# Designing a minibinder against prefoldin subunit alpha

A phenylalanine on a strand was the only aromatic residue in this site on prefoldin subunit alpha from a Candidatus Helarchaeota archaeon. Most of the remaining site was helical, mixing charged and hydrophobic side chains. Every structure and binding verdict below came from computation, with no experiment behind it.

Target sequence: MNQMPQSARDRINLLISASKEYEAQAEQIQMQLELIGQSMAATRITGETIEQLKDLQDGQEILLPLGNLAFIKAKIMDSSNVIVNVGASINIEKPNDKAKEDIDKRLEELTKSQMQLRQALQQIIQKVQQIRNEIEKVATAMQQGQQPPAVGS

Starting 90-residue minibinder: MSRKERLIRKFRRRLRGELENFRQNVLGGGMNSEARIRRMAESQYQQFLQMAFLFMGDFSEEEIAEFLEELREIFEDFLRELLEEVRRRR

Predicted structure:
Amino acid sequence: MNQMPQSARDRINLLISASKEYEAQAEQIQMQLELIGQSMAATRITGETIEQLKDLQDGQEILLPLGNLAFIKAKIMDSSNVIVNVGASINIEKPNDKAKEDIDKRLEELTKSQMQLRQALQQIIQKVQQIRNEIEKVATAMQQGQQPPAVGS
Amino acid sequence: MSRKERLIRKFRRRLRGELENFRQNVLGGGMNSEARIRRMAESQYQQFLQMAFLFMGDFSEEEIAEFLEELREIFEDFLRELLEEVRRRR
Repeated sequence: MNQMPQSARDRINLLISASKEYEAQAEQIQMQLELIGQSMAATRITGETIEQLKDLQDGQEILLPLGNLAFIKAKIMDSSNVIVNVGASINIEKPNDKAKEDIDKRLEELTKSQMQLRQALQQIIQKVQQIRNEIEKVATAMQQGQQPPAVGS
Repeated sequence: MSRKERLIRKFRRRLRGELENFRQNVLGGGMNSEARIRRMAESQYQQFLQMAFLFMGDFSEEEIAEFLEELREIFEDFLRELLEEVRRRR
């Protein structure tokens, strides 16, 4: 009498609904992790490029790709300063060392965000597994409650 | 070792480091779509090449072609191994 079949079905349905909500959150976090990973790679490349500029001089020839399959030759106008985005489409010209500091700080912020999202993802995965285990427990109890007691012979 | 050889060696080392970072992001983020993994990997590889070309203004066409062939081989081997690892974790 304490676990009627209908009450067990209602509980399973609530657990399934909760699991689906957590699974949707996990998918959103996975998408965010993909975007952060791409941003981190681009940010590292930017920092490495700024560091490599120390090996160039004003007027030195470089290759600029024109989309795919083509290049033009260009000369560096200023190998000592870069124009960096500091947020919200605002670009500021800075000496290479100061720009590198900004890029490194941005990379640190991205790394912290990545770590936080990975931790949140793991917690959600664990919660989904807990919900799936509970569904199995309730389903098993329903099956056992439906079996005739005479099997004990 | 010449300046060009040192630069090529540096770019190889940096590519391998970026590929390892990409591997960690794929596995740590639980990515399991092979098509998406291929697209993201190719996009990051092309960004790396654009950076490398900036410093190759005095390279000959033959030197650039050899460099590109070598890097593409490294990238394709890495991607093959990564996708096999993703399959094993399914």

Each round was compared with the parent sequence, the best design up to then. Residues belong to the binder unless marked as the target's.

## The second helix and its neighbours

Round 1 combined p.Gly30His, p.Gln44Leu and p.Leu54Glu, for a large predicted loss. No reliable pose emerged. In the parent, loop residue Gly30 had grazed target Gln30, while Gln44 and Leu54 on helix 2 had rested on target Ala41 and Ile62. A carboxylate probably suited that isoleucine poorly, though no substitution was tested alone.

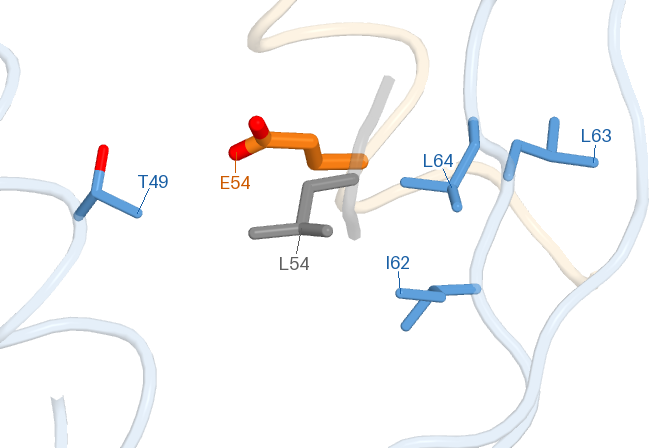
The p.Leu54Glu variant laid onto the earlier pose near target Ile62 and Leu63, with the old side chain gray, the new one orange and target residues blue. Only one of the repeated predictions is pictured each time, with dashes for its possible hydrogen bonds; some don't hold up in repeat predictions, and the text doesn't count them.

In round 2, p.Met31Lys and p.Phe53Trp were predicted to be tolerated, with no real change. The larger ring kept target Phe71 and reached target Leu63, but the loop lysine gave up methionine's contact with target Glu34. These effects may have cancelled, and the parent stayed.

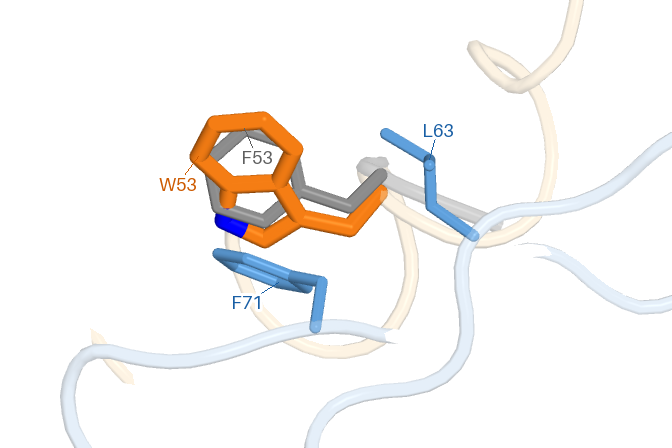
Substitution p.Phe53Trp beside target Leu63 and Phe71.

Round 3, p.Met31Gly with p.Phe55Ile, was predicted to diminish binding. Phe55 had spanned target Thr49, Gln52 and Leu56, whereas the smaller isoleucine held only target Gln52. Glycine also left target Glu34 uncovered, so both substitutions removed packing.

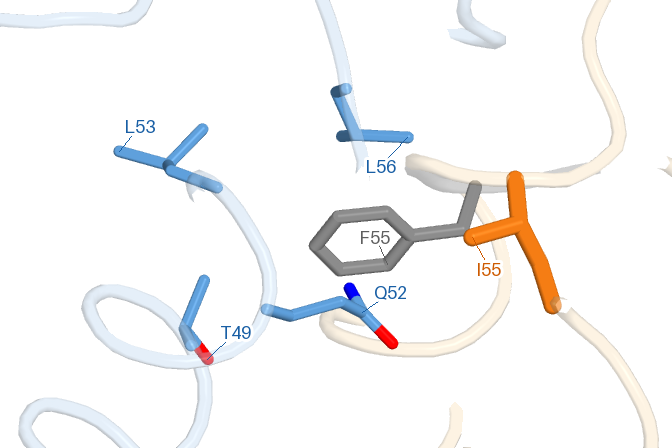
Substitution p.Phe55Ile with target Thr49, Gln52, Leu53 and Leu56.

With p.Gln44Tyr and p.Met56Ser in round 4, predicted affinity was far lower. The model found no convincing pose. Tyrosine may have been too bulky against target Ala41, while the loop's Met56 had only brushed target Leu63.

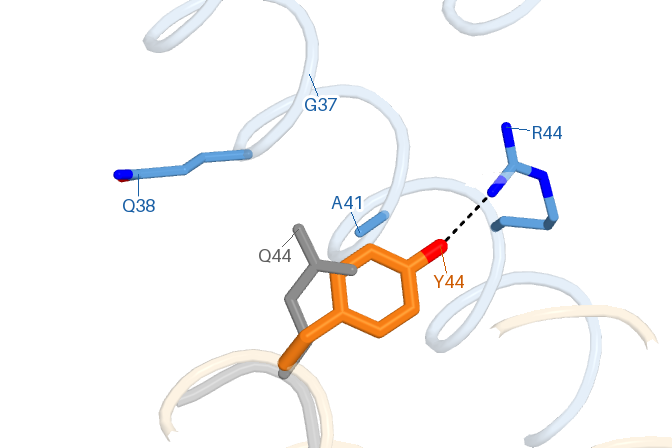
Substitution p.Gln44Tyr near target Ala41 and Arg44.

Round 5 paired p.Glu18Arg with p.Ile64Glu and was predicted to be severely damaging. The complex could not be placed with confidence. Glu18 on helix 1 had formed a salt bridge with target Arg44, which arginine would presumably repel. Ile64 on helix 3 had made little contact.

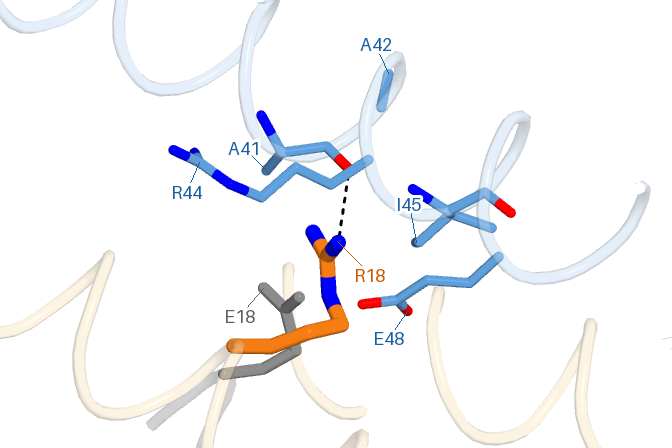
Substitution p.Glu18Arg near target Arg44 and Glu48.

## The strand edge and the charged helical face

Round 6 introduced p.Phe53Lys and p.Leu54Ile, giving a predicted gain. Lysine still lay against target Phe71, presumably through its aliphatic stem. Isoleucine kept target Ile62, added target Pro65 and made a backbone-to-backbone hydrogen bond with target Leu63. Gln50 also gained a hydrogen bond to the backbone of target Gly67. Both substitutions entered the parent sequence.

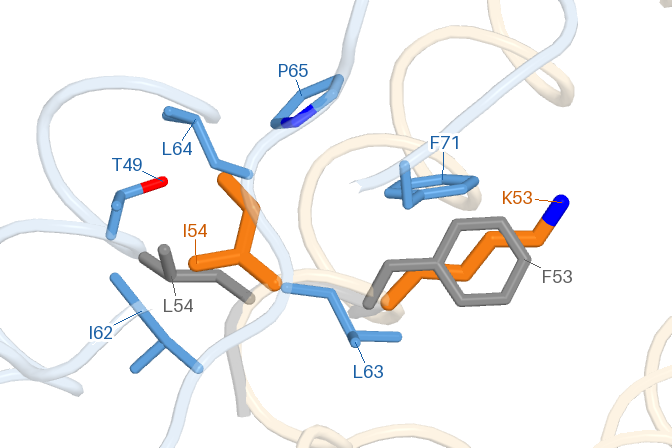
Substitutions p.Leu54Ile and p.Phe53Lys with target Ile62, Leu63, Pro65 and Phe71.

The round 7 variant, carrying p.Phe48Val and p.Ile64Tyr, was predicted to bind much more weakly. Valine on helix 2 packed against target Ile45, which phenylalanine had only skimmed, and Tyr64 remained peripheral. These contacts did not explain the loss; the binder's own core may have suffered.

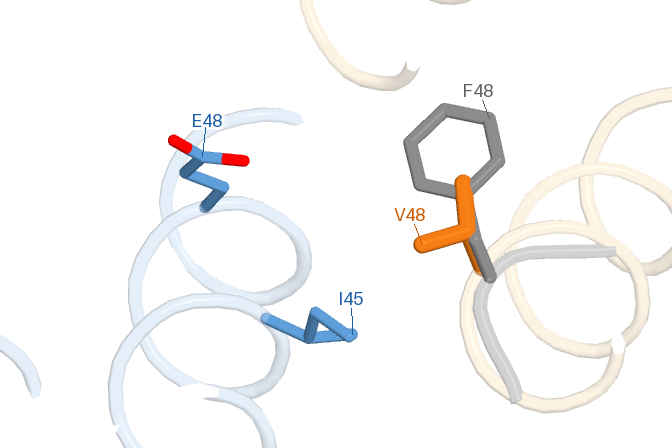
Substitution p.Phe48Val beside target Ile45 and Glu48.

Round 8 brought p.Lys10Val, p.Arg36Tyr and p.Asp58Phe, and predicted affinity fell sharply. Two salt bridges vanished, from Lys10 on helix 1 to target Asp55 and from Arg36 on helix 2 to target Glu34. Valine packed on target Gln52 and tyrosine hydrogen-bonded to target Glu34, but neutral contacts apparently could not replace the charge pairs. Loop position 58 stayed marginal.

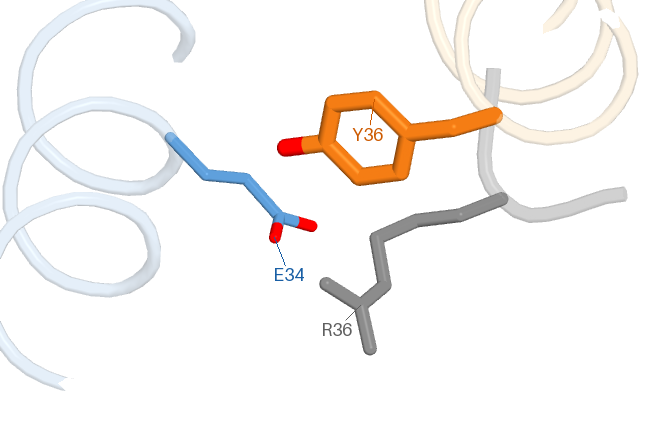
Substitution p.Arg36Tyr facing target Glu34.

In round 9, p.Arg3Thr and p.Arg14Pro left predicted binding about level. Position 3 lost only a faint touch on target Gln60. Proline still packed on target Glu48 but dropped arginine's hydrogen bonds to that residue's backbone and to target Gln52. Those bonds therefore looked dispensable, although the variant was not kept.

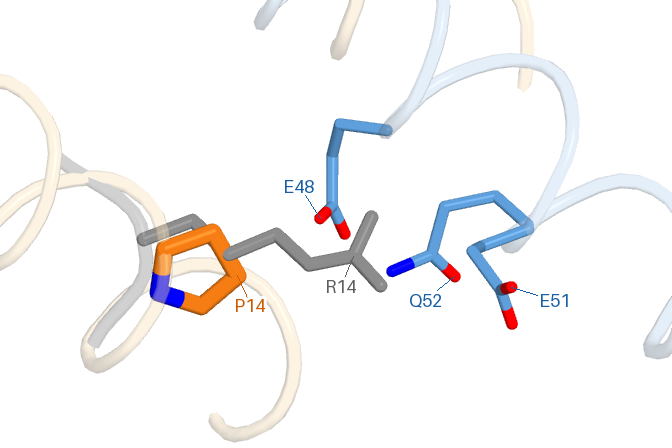
Substitution p.Arg14Pro with target Glu48, Glu51 and Gln52.

Round 10 tried p.Lys53Tyr and p.Phe55His, a combination predicted to diminish binding greatly. Tyrosine kept target Phe71, reached target Pro65 and made a backbone bond to target Leu63. Histidine hydrogen-bonded to target Gln52 but lost target Thr49 and Leu53. Since rings at 53 had been acceptable before, the smaller, more polar ring at 55 was the likelier cause.

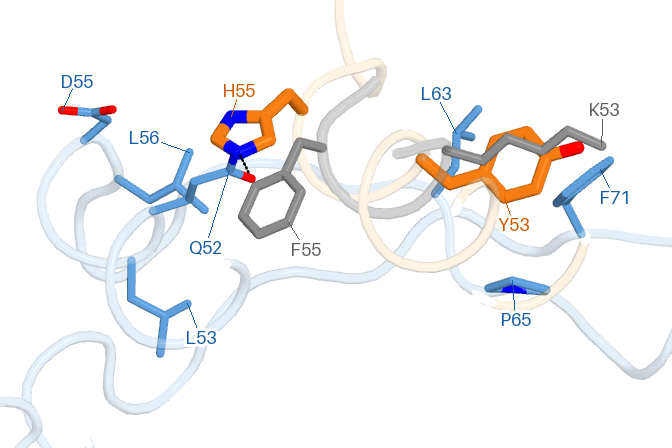
Substitutions p.Phe55His and p.Lys53Tyr with target Gln52, Leu56, Pro65 and Phe71.

Round 11 joined p.Glu18Arg and p.Arg36Tyr, for a steep predicted loss. Arg18 formed a salt bridge with target Glu48, removing a like-charge pairing, but abandoned target Arg44, as did Asn21. Tyr36 merely packed on target Glu34. The new ion pair seemed a poor trade for the original two.

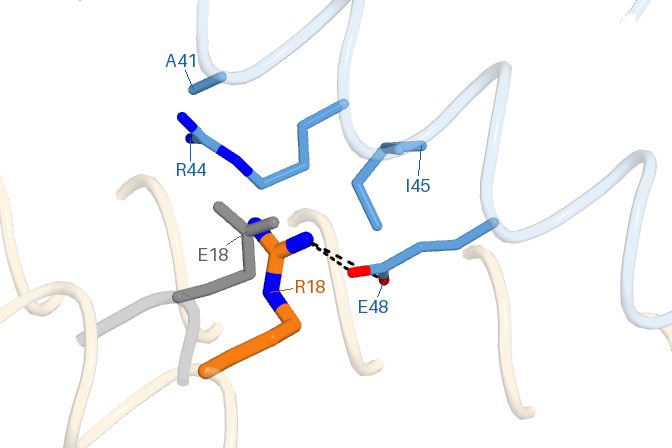
Substitution p.Glu18Arg with target Arg44, Ile45 and Glu48.

## The two ends of the interface

In round 12, p.Asn25Asp, p.Gly29His and p.Ile54Phe were predicted to be tolerated, without a net gain. At the end of helix 1, aspartate exchanged hydrogen bonds with target Gln114 and Arg118 for a salt bridge to the latter. Histidine added contacts with target Gln30, Leu33 and Arg118. Phe54 kept its backbone bond but swapped target Pro65 for target Leu64, and Gln50 lost its bond to target Gly67. The parent was retained.

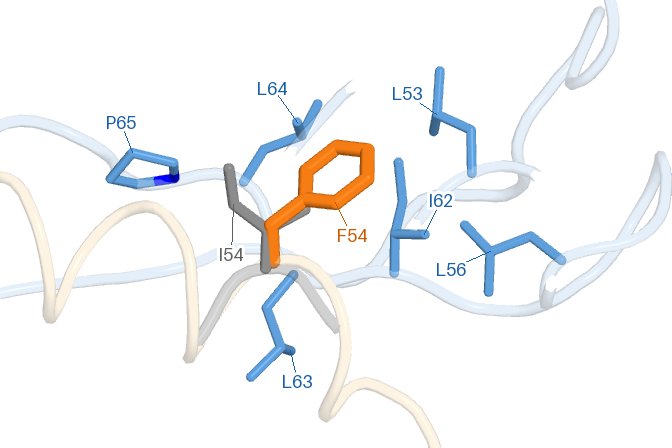
Substitution p.Ile54Phe near target Ile62, Leu63, Leu64 and Pro65.

Round 13, with p.Gly29Leu and p.Met56Phe, made no appreciable difference to predicted affinity. Leucine packed on target Leu33 and made a backbone hydrogen bond to target Gln30, while Gln24 lost its backbone bond with target Arg118. Phe56, like methionine, scarcely reached target Leu63. Neither was carried forward.

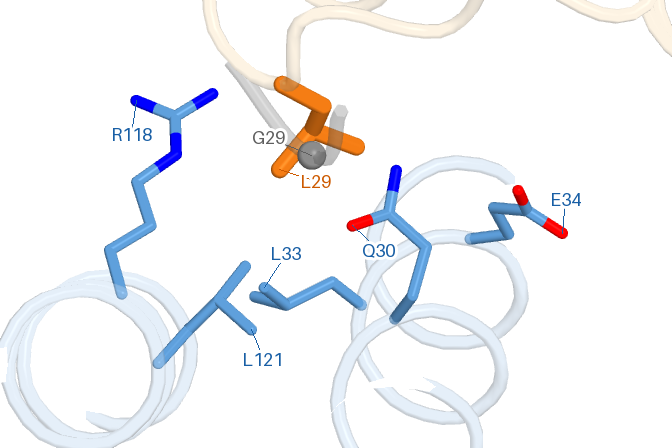
Substitution p.Gly29Leu near target Gln30, Leu33 and Arg118.

Round 14 combined p.Lys10Ala with p.Phe55Tyr and was predicted to be highly damaging. Alanine removed the salt bridge to target Asp55. Tyrosine kept most of the ring's contacts and hydrogen-bonded to the backbone of target Thr49, but lost target Leu53. Either could have been responsible, since both positions had featured in earlier losses.

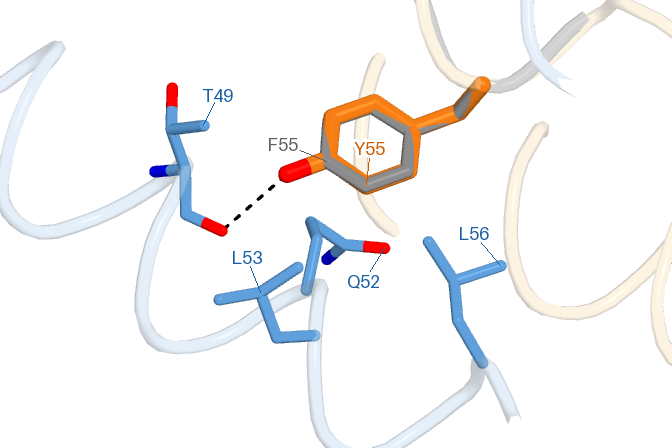
Substitution p.Phe55Tyr with target Thr49, Gln52, Leu53 and Leu56.

For round 15, p.Gln24Met and p.Ile54Leu gave lower predicted affinity. Met24 lost the backbone bond with target Arg118. Leucine retained target Ile62 and the bond to target Leu63 but missed target Pro65, suggesting that isoleucine's branching fitted this spot better.

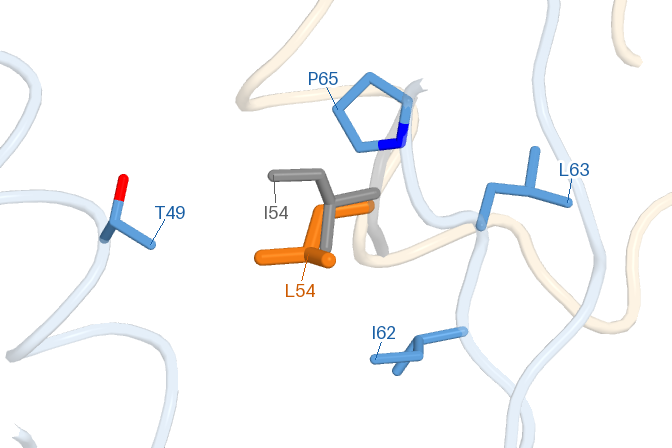
Substitution p.Ile54Leu beside target Ile62, Leu63 and Pro65.

The substitutions of round 16, p.Leu7Phe, p.Gln24Glu and p.Gly30Arg, were predicted to boost binding. Arginine preserved glycine's backbone bond to target Gln30, laid its long side chain across target Leu121 and Ile125, and hydrogen-bonded to target Gln122. Glu24 kept the backbone bond with target Arg118 and brought a complementary charge. Phe7 touched target Gln52 less than leucine had. Arg30 plausibly contributed most, and all three were carried forward.

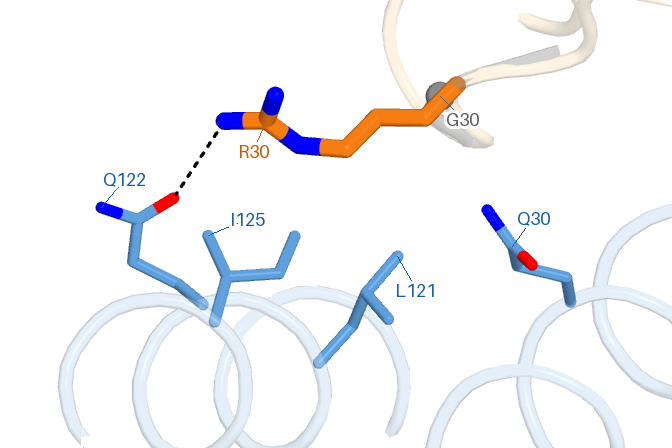
Substitution p.Gly30Arg with target Gln30, Leu121, Gln122 and Ile125.

Round 17 added p.Gln47Leu and p.Gly57Ala, which were predicted to be advantageous. Both turned glancing contacts into packing: Leu47 on helix 2 against target Ala42 and Ile45, and Ala57 in the following loop against target Glu61, Ile62 and Leu63. Gln50 also settled onto target Phe71. Modest nonpolar additions apparently filled gaps, and both were kept.

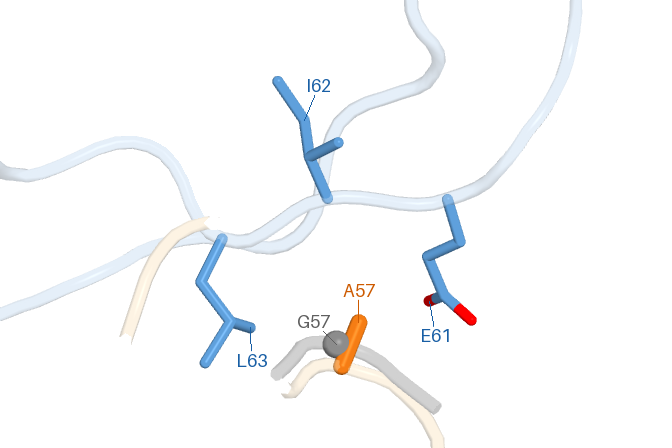
Substitution p.Gly57Ala beside target Glu61, Ile62 and Leu63.

## The whole interface

The best design came from round 17 and held the substitutions from rounds 6, 16 and 17. It was predicted to bind far more tightly than the start, with a confidently modelled interface in which Glu24 also formed a salt bridge with target Arg118.

Final sequence: MSRKERFIRKFRRRLRGELENFRENVLGGRMNSEARIRRMAESQYQLFLQMAKIFMADFSEEEIAEFLEELREIFEDFLRELLEEVRRRR

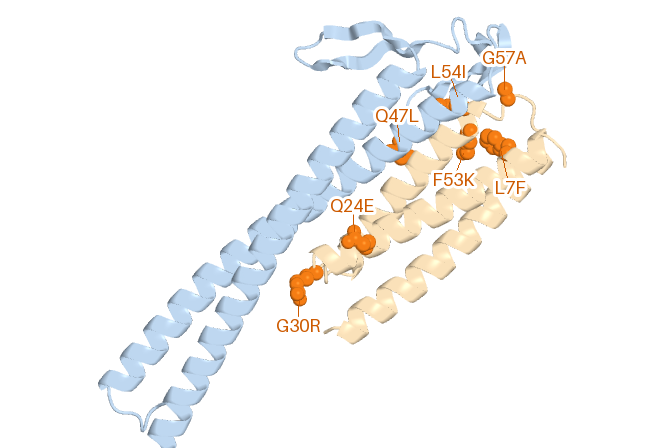
The final complex, with the target pale blue, the binder pale orange and side chains that differ from the start as orange spheres.

Because substitutions always came in groups, preferences at single positions remained inferences. The predictions favored a nonpolar centre, with Phe55 covering target Thr49, Gln52, Leu53 and Leu56, and Leu47 on target Ala42 and Ile45. Along the strand they favored a hydrophobic residue at 54, especially isoleucine, and alanine at 57. Target Phe71 accepted either a ring or lysine at 53.

Around that centre, the predictions favored matched charges: Lys10 with target Asp55, Glu18 with target Arg44, Arg36 with target Glu34 and Glu24 with target Arg118. They also favored a long side chain at 30, such as arginine, reaching target Leu121 and Ile125. Positions 3, 14 and 29 appeared flexible. The changes to avoid, as modelled, were breaking the salt bridges at 10, 18 and 36, shrinking Phe55 or making it more polar, and placing an acid at 54. Variants that replaced Gln44, Phe48 or Ile64 also all carried large predicted losses.